# Side-chain replacements in a nanobody against a Cytophagaceae peptidyl-prolyl cis-trans isomerase

Target isomerase: MNKLLFCLLLMGLSLGYAQAQYDTLKTPSGIKYVVFKKGTGTQQPVKGQKVKVKYIGKLPNGKRFDPPKGPAADFQFKIGAGEVIPGWDEGVLLMHVGEIGFLFVPPSLAYGARGVPDEDSPGQYIIPLNTELMFEIELVNIK

Starting nanobody, numbered sequentially along the chain like the target: EVQLVESGGGVVQPGGSLRLSCVASRIPVSRSVMAWYRQTPGNQRDWLATIFFDGSLYYADSVKGRFTVSRDNAKNTVYLQMNSLRPEDTALYYCRDIMGDYWGQGTLVTVSS

This is the structural model for those sequences.
Amino acid sequence: MNKLLFCLLLMGLSLGYAQAQYDTLKTPSGIKYVVFKKGTGTQQPVKGQKVKVKYIGKLPNGKRFDPPKGPAADFQFKIGAGEVIPGWDEGVLLMHVGEIGFLFVPPSLAYGARGVPDEDSPGQYIIPLNTELMFEIELVNIK
Amino acid sequence: EVQLVESGGGVVQPGGSLRLSCVASRIPVSRSVMAWYRQTPGNQRDWLATIFFDGSLYYADSVKGRFTVSRDNAKNTVYLQMNSLRPEDTALYYCRDIMGDYWGQGTLVTVSS
Repeated sequence: MNKLLFCLLLMGLSLGYAQAQYDTLKTPSGIKYVVFKKGTGTQQPVKGQKVKVKYIGKLPNGKRFDPPKGPAADFQFKIGAGEVIPGWDEGVLLMHVGEIGFLFVPPSLAYGARGVPDEDSPGQYIIPLNTELMFEIELVNIK
Repeated sequence: EVQLVESGGGVVQPGGSLRLSCVASRIPVSRSVMAWYRQTPGNQRDWLATIFFDGSLYYADSVKGRFTVSRDNAKNTVYLQMNSLRPEDTALYYCRDIMGDYWGQGTLVTVSS
């Protein structure tokens, strides 16, 4: 038995493992990403590219914070430029064009201990302090 | 299609305990964000607790210390352990997959003497 045959057997096991890995990705920074619907493309964005996304942001209690109602919001940004929370600058890099997924952003990569106050309701918060955020997000294209 | 089936509801005296179960089909709870809610007649559903797939836990202040959410990945089941039950805990209890926005049909809990 030679090393090539062993490698093919391990590749078979790796294919099973790779399929499970595509279900949930975790980064050292604490980002988690789950594919909900695969896109048709294989392209991923790289730092410095401009992307278009559609998204819904949710709190751990399931309440939408952005947009609070209606259809998913459209947004464009330059990845890695600090135009969005750090969790998006890192997390959207995990996506493929046309993909819809769930992106989980720890508070350290979002709004941290400050949260986001509700300017229309003093003393209340749109995003509470130290809150992990969940995003349903579609990578529409890379421009 | 995704299905969530709650069970374990029933009648219990004040101070008693119940354990609710939510069995999921076609989604693995080990990769889901699962939550419990309750609803009384004429009111909106109140969020109670959430368990993330990494085990992180969140509780509403109204139930913190009395209710515990847990999960058994092998049985694809999420649990709500309810202790020190009060008459105001009487409600229809639902589980939810927050990521996919799927709901169960609910299980009734009645707390009365």

All structures and binding outcomes here are computed predictions, with no measured affinities behind them.

## T50I

The first variant replaces T50 in the nanobody's CDR2, which hydrogen-bonds to the backbone of target P60, with isoleucine. By the model, it is far less likely to bind than its parent, the starting design. No reliable binding position emerges. Isoleucine keeps threonine's branched shape but lacks its hydroxyl, so the lost hydrogen bond is a plausible cause.

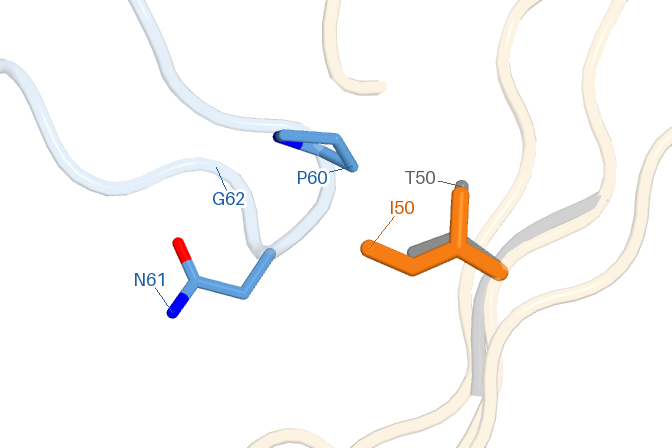
T50I laid onto the parent's pose near target P60, N61 and G62, with the old side chain gray, the new one orange and target residues blue. The close-ups each come from a single predicted structure, whose polar contacts are dashed; the description keeps to bonds found in a majority of the models.

## R31N

R31 in CDR1 rests against target D23 and forms a salt bridge with it. Replacing it with asparagine is predicted to destabilize the complex severely. N31 hydrogen-bonds to target T24 instead, and the nanobody shifts, losing its D54 salt bridge to target K32 and its I98 backbone hydrogen bond to target K58. Arginine's reach and charge probably help hold the whole binder in register.

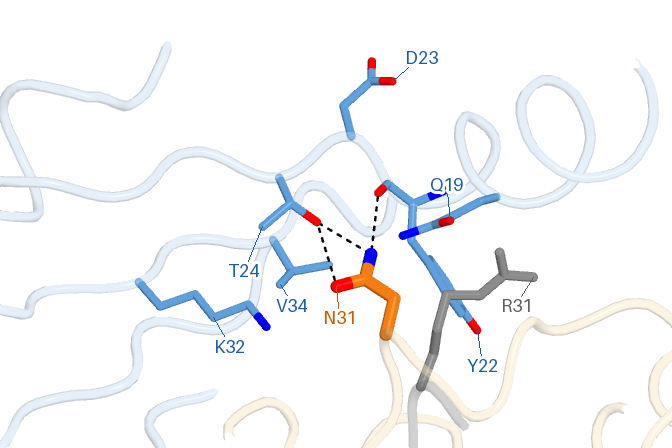
R31N with nearby target residues, including Y22, D23, T24 and K32.

## I98F

I98 in CDR3 touches target G62 and hydrogen-bonds through its backbone to target K58. With phenylalanine here, the nanobody is much less likely to bind, by the model. The ring reaches target N61, G62 and M134, but the binder moves and the backbone bond disappears. Nanobody F52 leaves target M134 and M99 leaves target F104, although R31 gains a bond to the backbone of target Y22. The ring seems too bulky for the original arrangement.

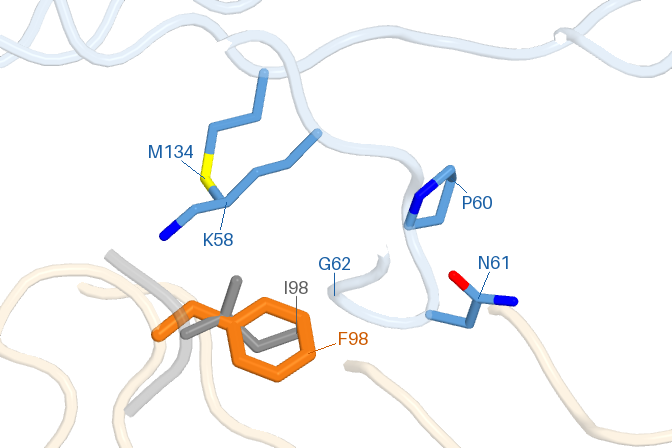
I98F beside target K58, P60, N61, G62 and M134.

## F52L

F52 in CDR2 lies against target P60, E132 and M134. Its replacement by leucine is predicted to stabilize the complex, and this variant becomes the parent. L52 contacts target F104, while nanobody M99 moves from F104 to target F135. A smaller, more flexible hydrophobic side chain may let both loops settle more comfortably on the target's strands.

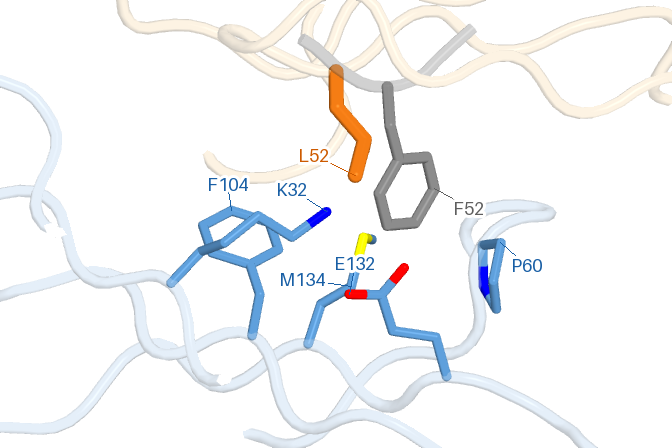
F52L among target K32, P60, F104, E132 and M134.

## D101N

D101 in CDR3 only grazes target K58, and asparagine keeps its shape while removing its charge. The model makes this variant far less likely to bind than the F52L parent. N101 has no lasting contact with the target, and nanobody R96 loses a hydrogen bond that the parent makes to the backbone of target G62. The carboxylate may position R96 or offset the positive charge that R96 and target K58 bring together.

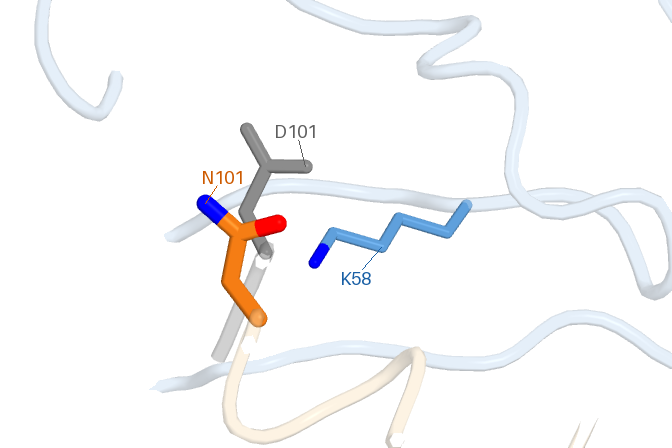
D101N near target K58.

## T50A

Alanine shortens nanobody T50, removing the hydroxyl that bonds to the backbone of target P60. A large destabilization of the complex is predicted. The model cannot place the variant with confidence. Since a smaller side chain fares as poorly as isoleucine, crowding alone is an unlikely explanation, and the missing hydroxyl is what the two share.

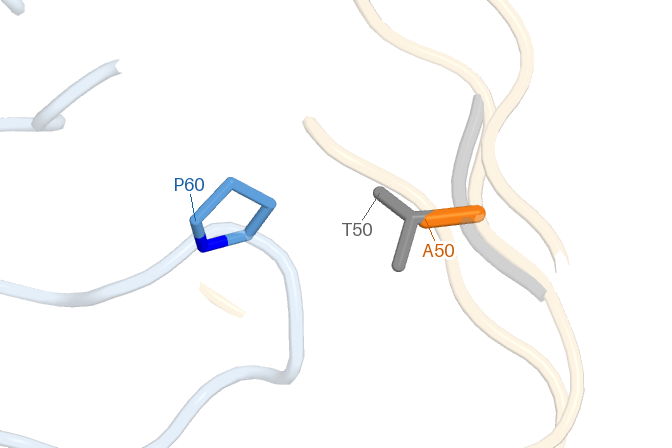
T50A laid onto the parent's pose beside target P60.

## Y58N

In the parent, nanobody Y58 in CDR2 leans on target P60 and hydrogen-bonds to target E132. Changing it to asparagine leaves the nanobody much less likely to bind, by the model. No dependable bound arrangement is found. Aromatic rings sit well against proline, and asparagine probably has neither the surface to cover P60 nor the length to reach E132.

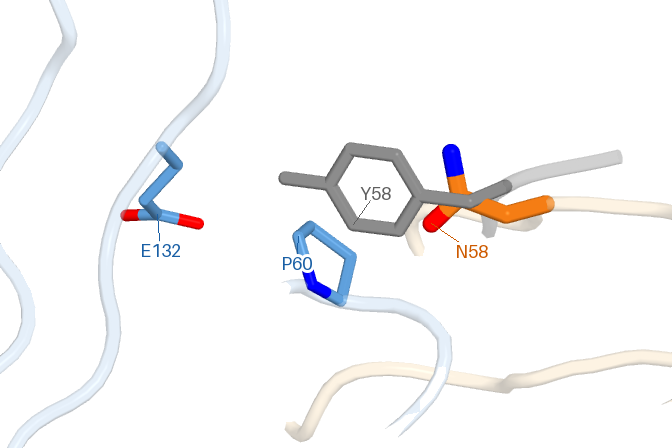
Y58N with target P60 and E132.

## D54Q

D54 in CDR2 lies against target K32 and pairs with its charge. Glutamine, longer and neutral, is predicted to destabilize the complex greatly. Q54 still touches K32 and hydrogen-bonds to target K26, but the salt bridge is gone. Nanobody T50 and L52 gain contact with target P60 and E132, respectively, while Y58 loses its bond to target E132, R96 its bond to target G62, and M99 its contact with target E136. A neutral hydrogen bond appears a poor substitute for an acid beside these lysines.

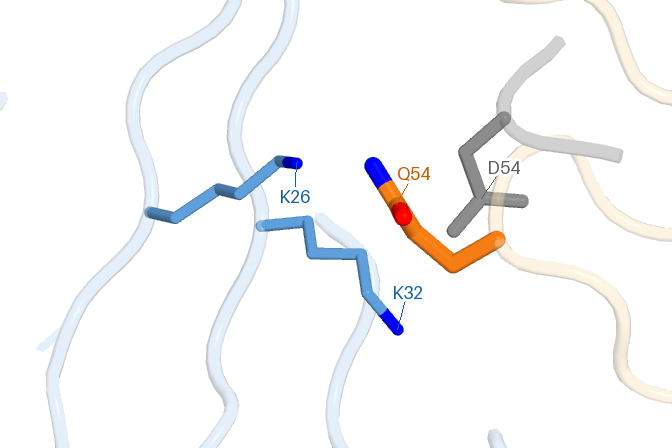
D54Q next to target K26 and K32.

## L57I

L57 in CDR2 makes no persistent contact with the target. Exchanging it for its isomer isoleucine leaves the nanobody about as likely to bind, by the model, and the parent is retained. I57 also stays clear of the target, which may be why a change in branching matters so little.

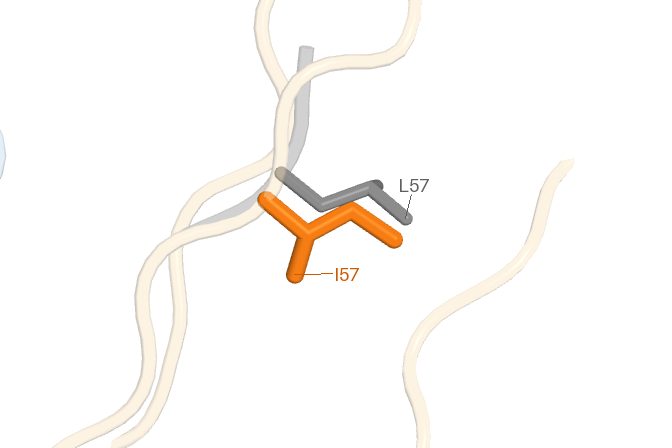
L57I, with no target residue close enough to be drawn.

## D54S

Here a short, neutral serine replaces nanobody D54, the salt-bridge partner of target K32. The variant is predicted to destabilize the complex, though less than glutamine does. S54 hydrogen-bonds to target E132. Nanobody T50 and L52 gain the same contacts as in D54Q, and R31 bonds to the backbone of target Y22, but Y58 and R96 again lose their hydrogen bonds. Both replacements point to the negative charge as the useful feature.

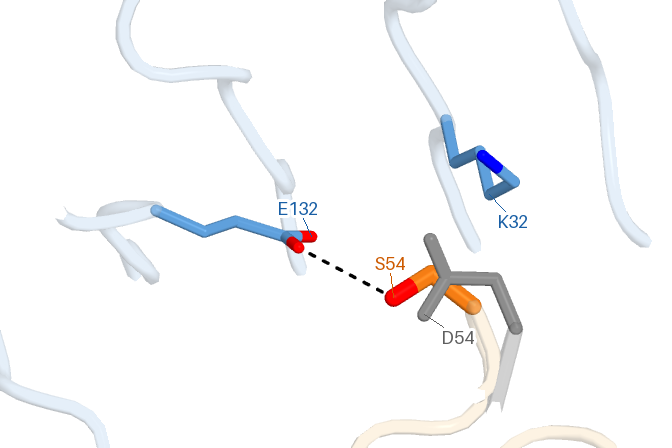
D54S near target K32 and E132, with the parent laid onto the variant's pose.

## T50D

Aspartate puts a charged, polar group in place of nanobody T50 and its hydrogen bond to the backbone of target P60. Binding becomes far less likely, by the model. The variant's position on the target is left uncertain. Polarity alone seems insufficient: a proline backbone offers only a carbonyl acceptor, to which a hydroxyl can donate a hydrogen bond and a carboxylate cannot.

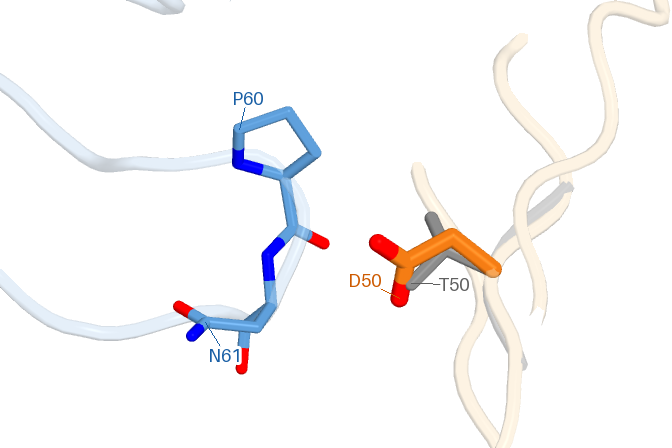
T50D laid onto the parent's pose near target P60 and N61.

## M99N

M99 in CDR3 spreads across target F102, M134, F135 and E136, and its backbone hydrogen-bonds to target K58. The asparagine replacement is predicted to destabilize the complex sharply. Of those contacts N99 keeps only F102, and nanobody R96 loses its bond to target G62. This largely hydrophobic patch probably needs a long, pliable, nonpolar side chain, whose fit may also steady the loop's backbone.

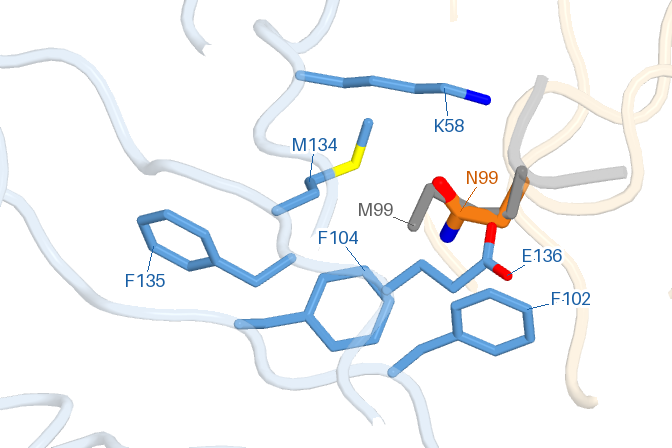
M99N against target K58, F102, F104, M134, F135 and E136.

## R96G

R96 in CDR3 hydrogen-bonds to the backbone of target G62, but also brings its positive charge close to target K58. Glycine removes the side chain altogether. By the model, the resulting nanobody is much less likely to bind. G96 makes no sustained contact with the target. Any relief from repulsion is apparently outweighed by the lost hydrogen bond, or by the flexibility glycine adds at the base of the loop.

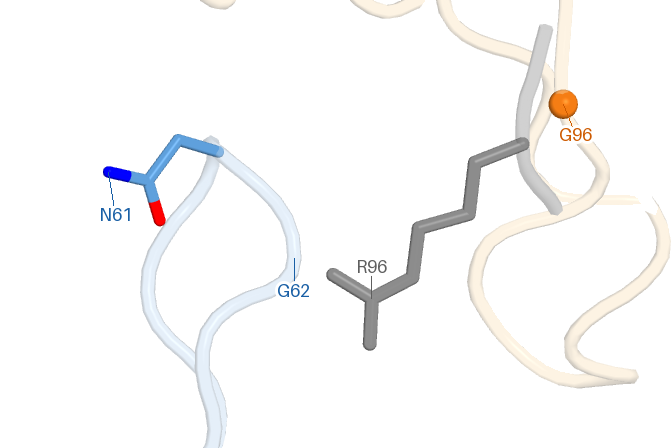
R96G near target N61 and G62.

## T50K

Lysine offers a long, positively charged hydrogen-bond donor in place of nanobody T50, which bonds to the backbone of target P60. This variant is predicted to destabilize the complex heavily. Once again, the model settles on no trustworthy placement. Taken with isoleucine, alanine and aspartate, the result suggests that the site needs a donor that is also short and uncharged.

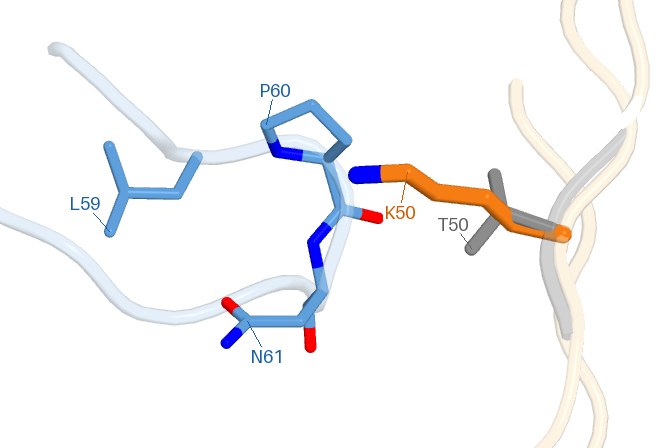
T50K laid onto the parent's pose beside target L59, P60 and N61.

## V29L

V29 in CDR1 has no stable contact with the target, and leucine lengthens it by one carbon. The variant is more likely to bind, by the model, and becomes the parent, carrying both F52L and V29L. L29 does not engage the target either, so the contacts do not explain the gain. Better support for CDR1 from within the nanobody is one possibility.

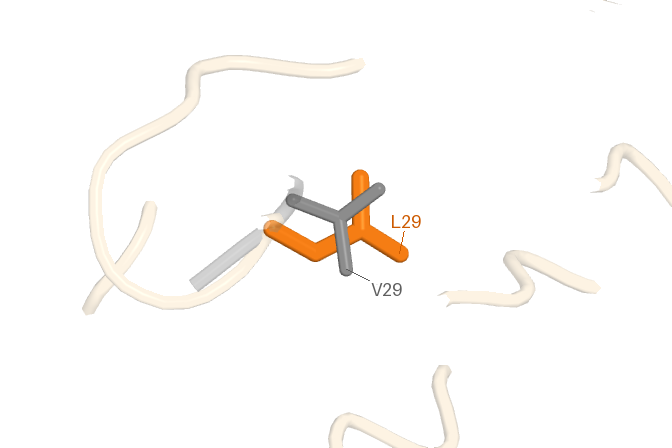
V29L, with no target residue near enough to be shown.

## F53V

F53 in CDR2 covers target T24, K32, V34 and F104 in this parent. Reducing it to valine is predicted to destabilize the complex. V53 touches only F104. Nanobody R31 gains contact with target Y22 and M99 with target F104, but L52 leaves F104, Y58 loses its bond to target E132, and D54 loses a salt bridge that the parent makes to target K26. The broad ring probably fills a surface that valine cannot span, keeping its CDR2 neighbours in place.

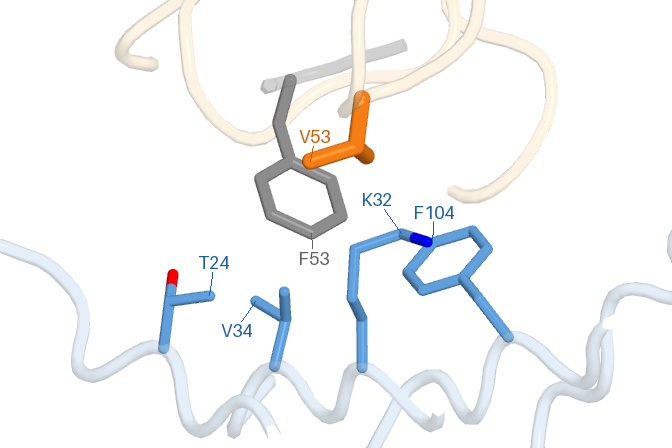
F53V facing target T24, K32, V34 and F104.

## The resulting design

The best design carries F52L and V29L. By the model, it is far more likely to bind than the starting nanobody, and its interface is predicted with confidence.

Final sequence: EVQLVESGGGVVQPGGSLRLSCVASRIPLSRSVMAWYRQTPGNQRDWLATILFDGSLYYADSVKGRFTVSRDNAKNTVYLQMNSLRPEDTALYYCRDIMGDYWGQGTLVTVSS

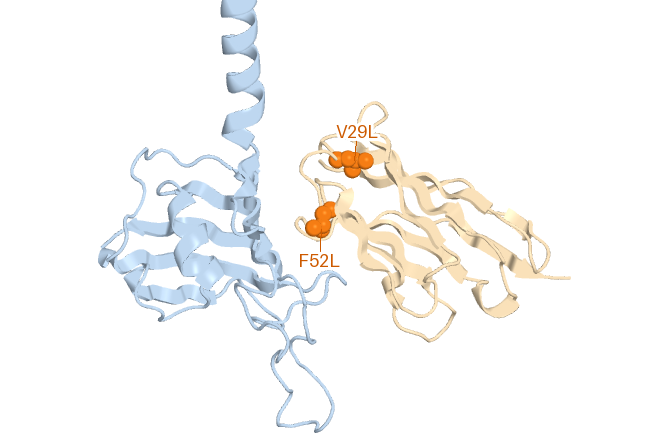
The final complex, with the target pale blue, the nanobody pale orange and the side chains changed by V29L and F52L as orange spheres.

## What this target asks of a binder

The predictions favor hydrophobic cover for the target's strands around V34, F102, F104 and M134. On the nanobody, that means a broad aromatic ring at 53, a long nonpolar methionine at 99, and leucine rather than phenylalanine at 52. Nanobody V33 also contacts this surface, but was not varied.

At the target loop from P60 to G62, they favor precise backbone hydrogen bonds from a short hydroxyl-bearing threonine at nanobody position 50 and an arginine at 96. Tyrosine at 58 covers target P60 and reaches E132, while isoleucine at 98 fits against target G62 and bonds through its backbone to K58. Framework residues Y37 and W47, also not varied, meet target N61.

The modelled interface also rewards complementary charge, with arginine at nanobody position 31 for target D23 and aspartate at 54 for target K26 and K32. With little or no direct contact, aspartate at 101 and leucine at 29 are favored too, whereas 57 accepts leucine or isoleucine.

The predictions argue against removing these charges, giving up the hydroxyl at 50, putting a ring at 98, or shrinking the side chains at 53, 58 and 99, even when a replacement brings new contacts of its own.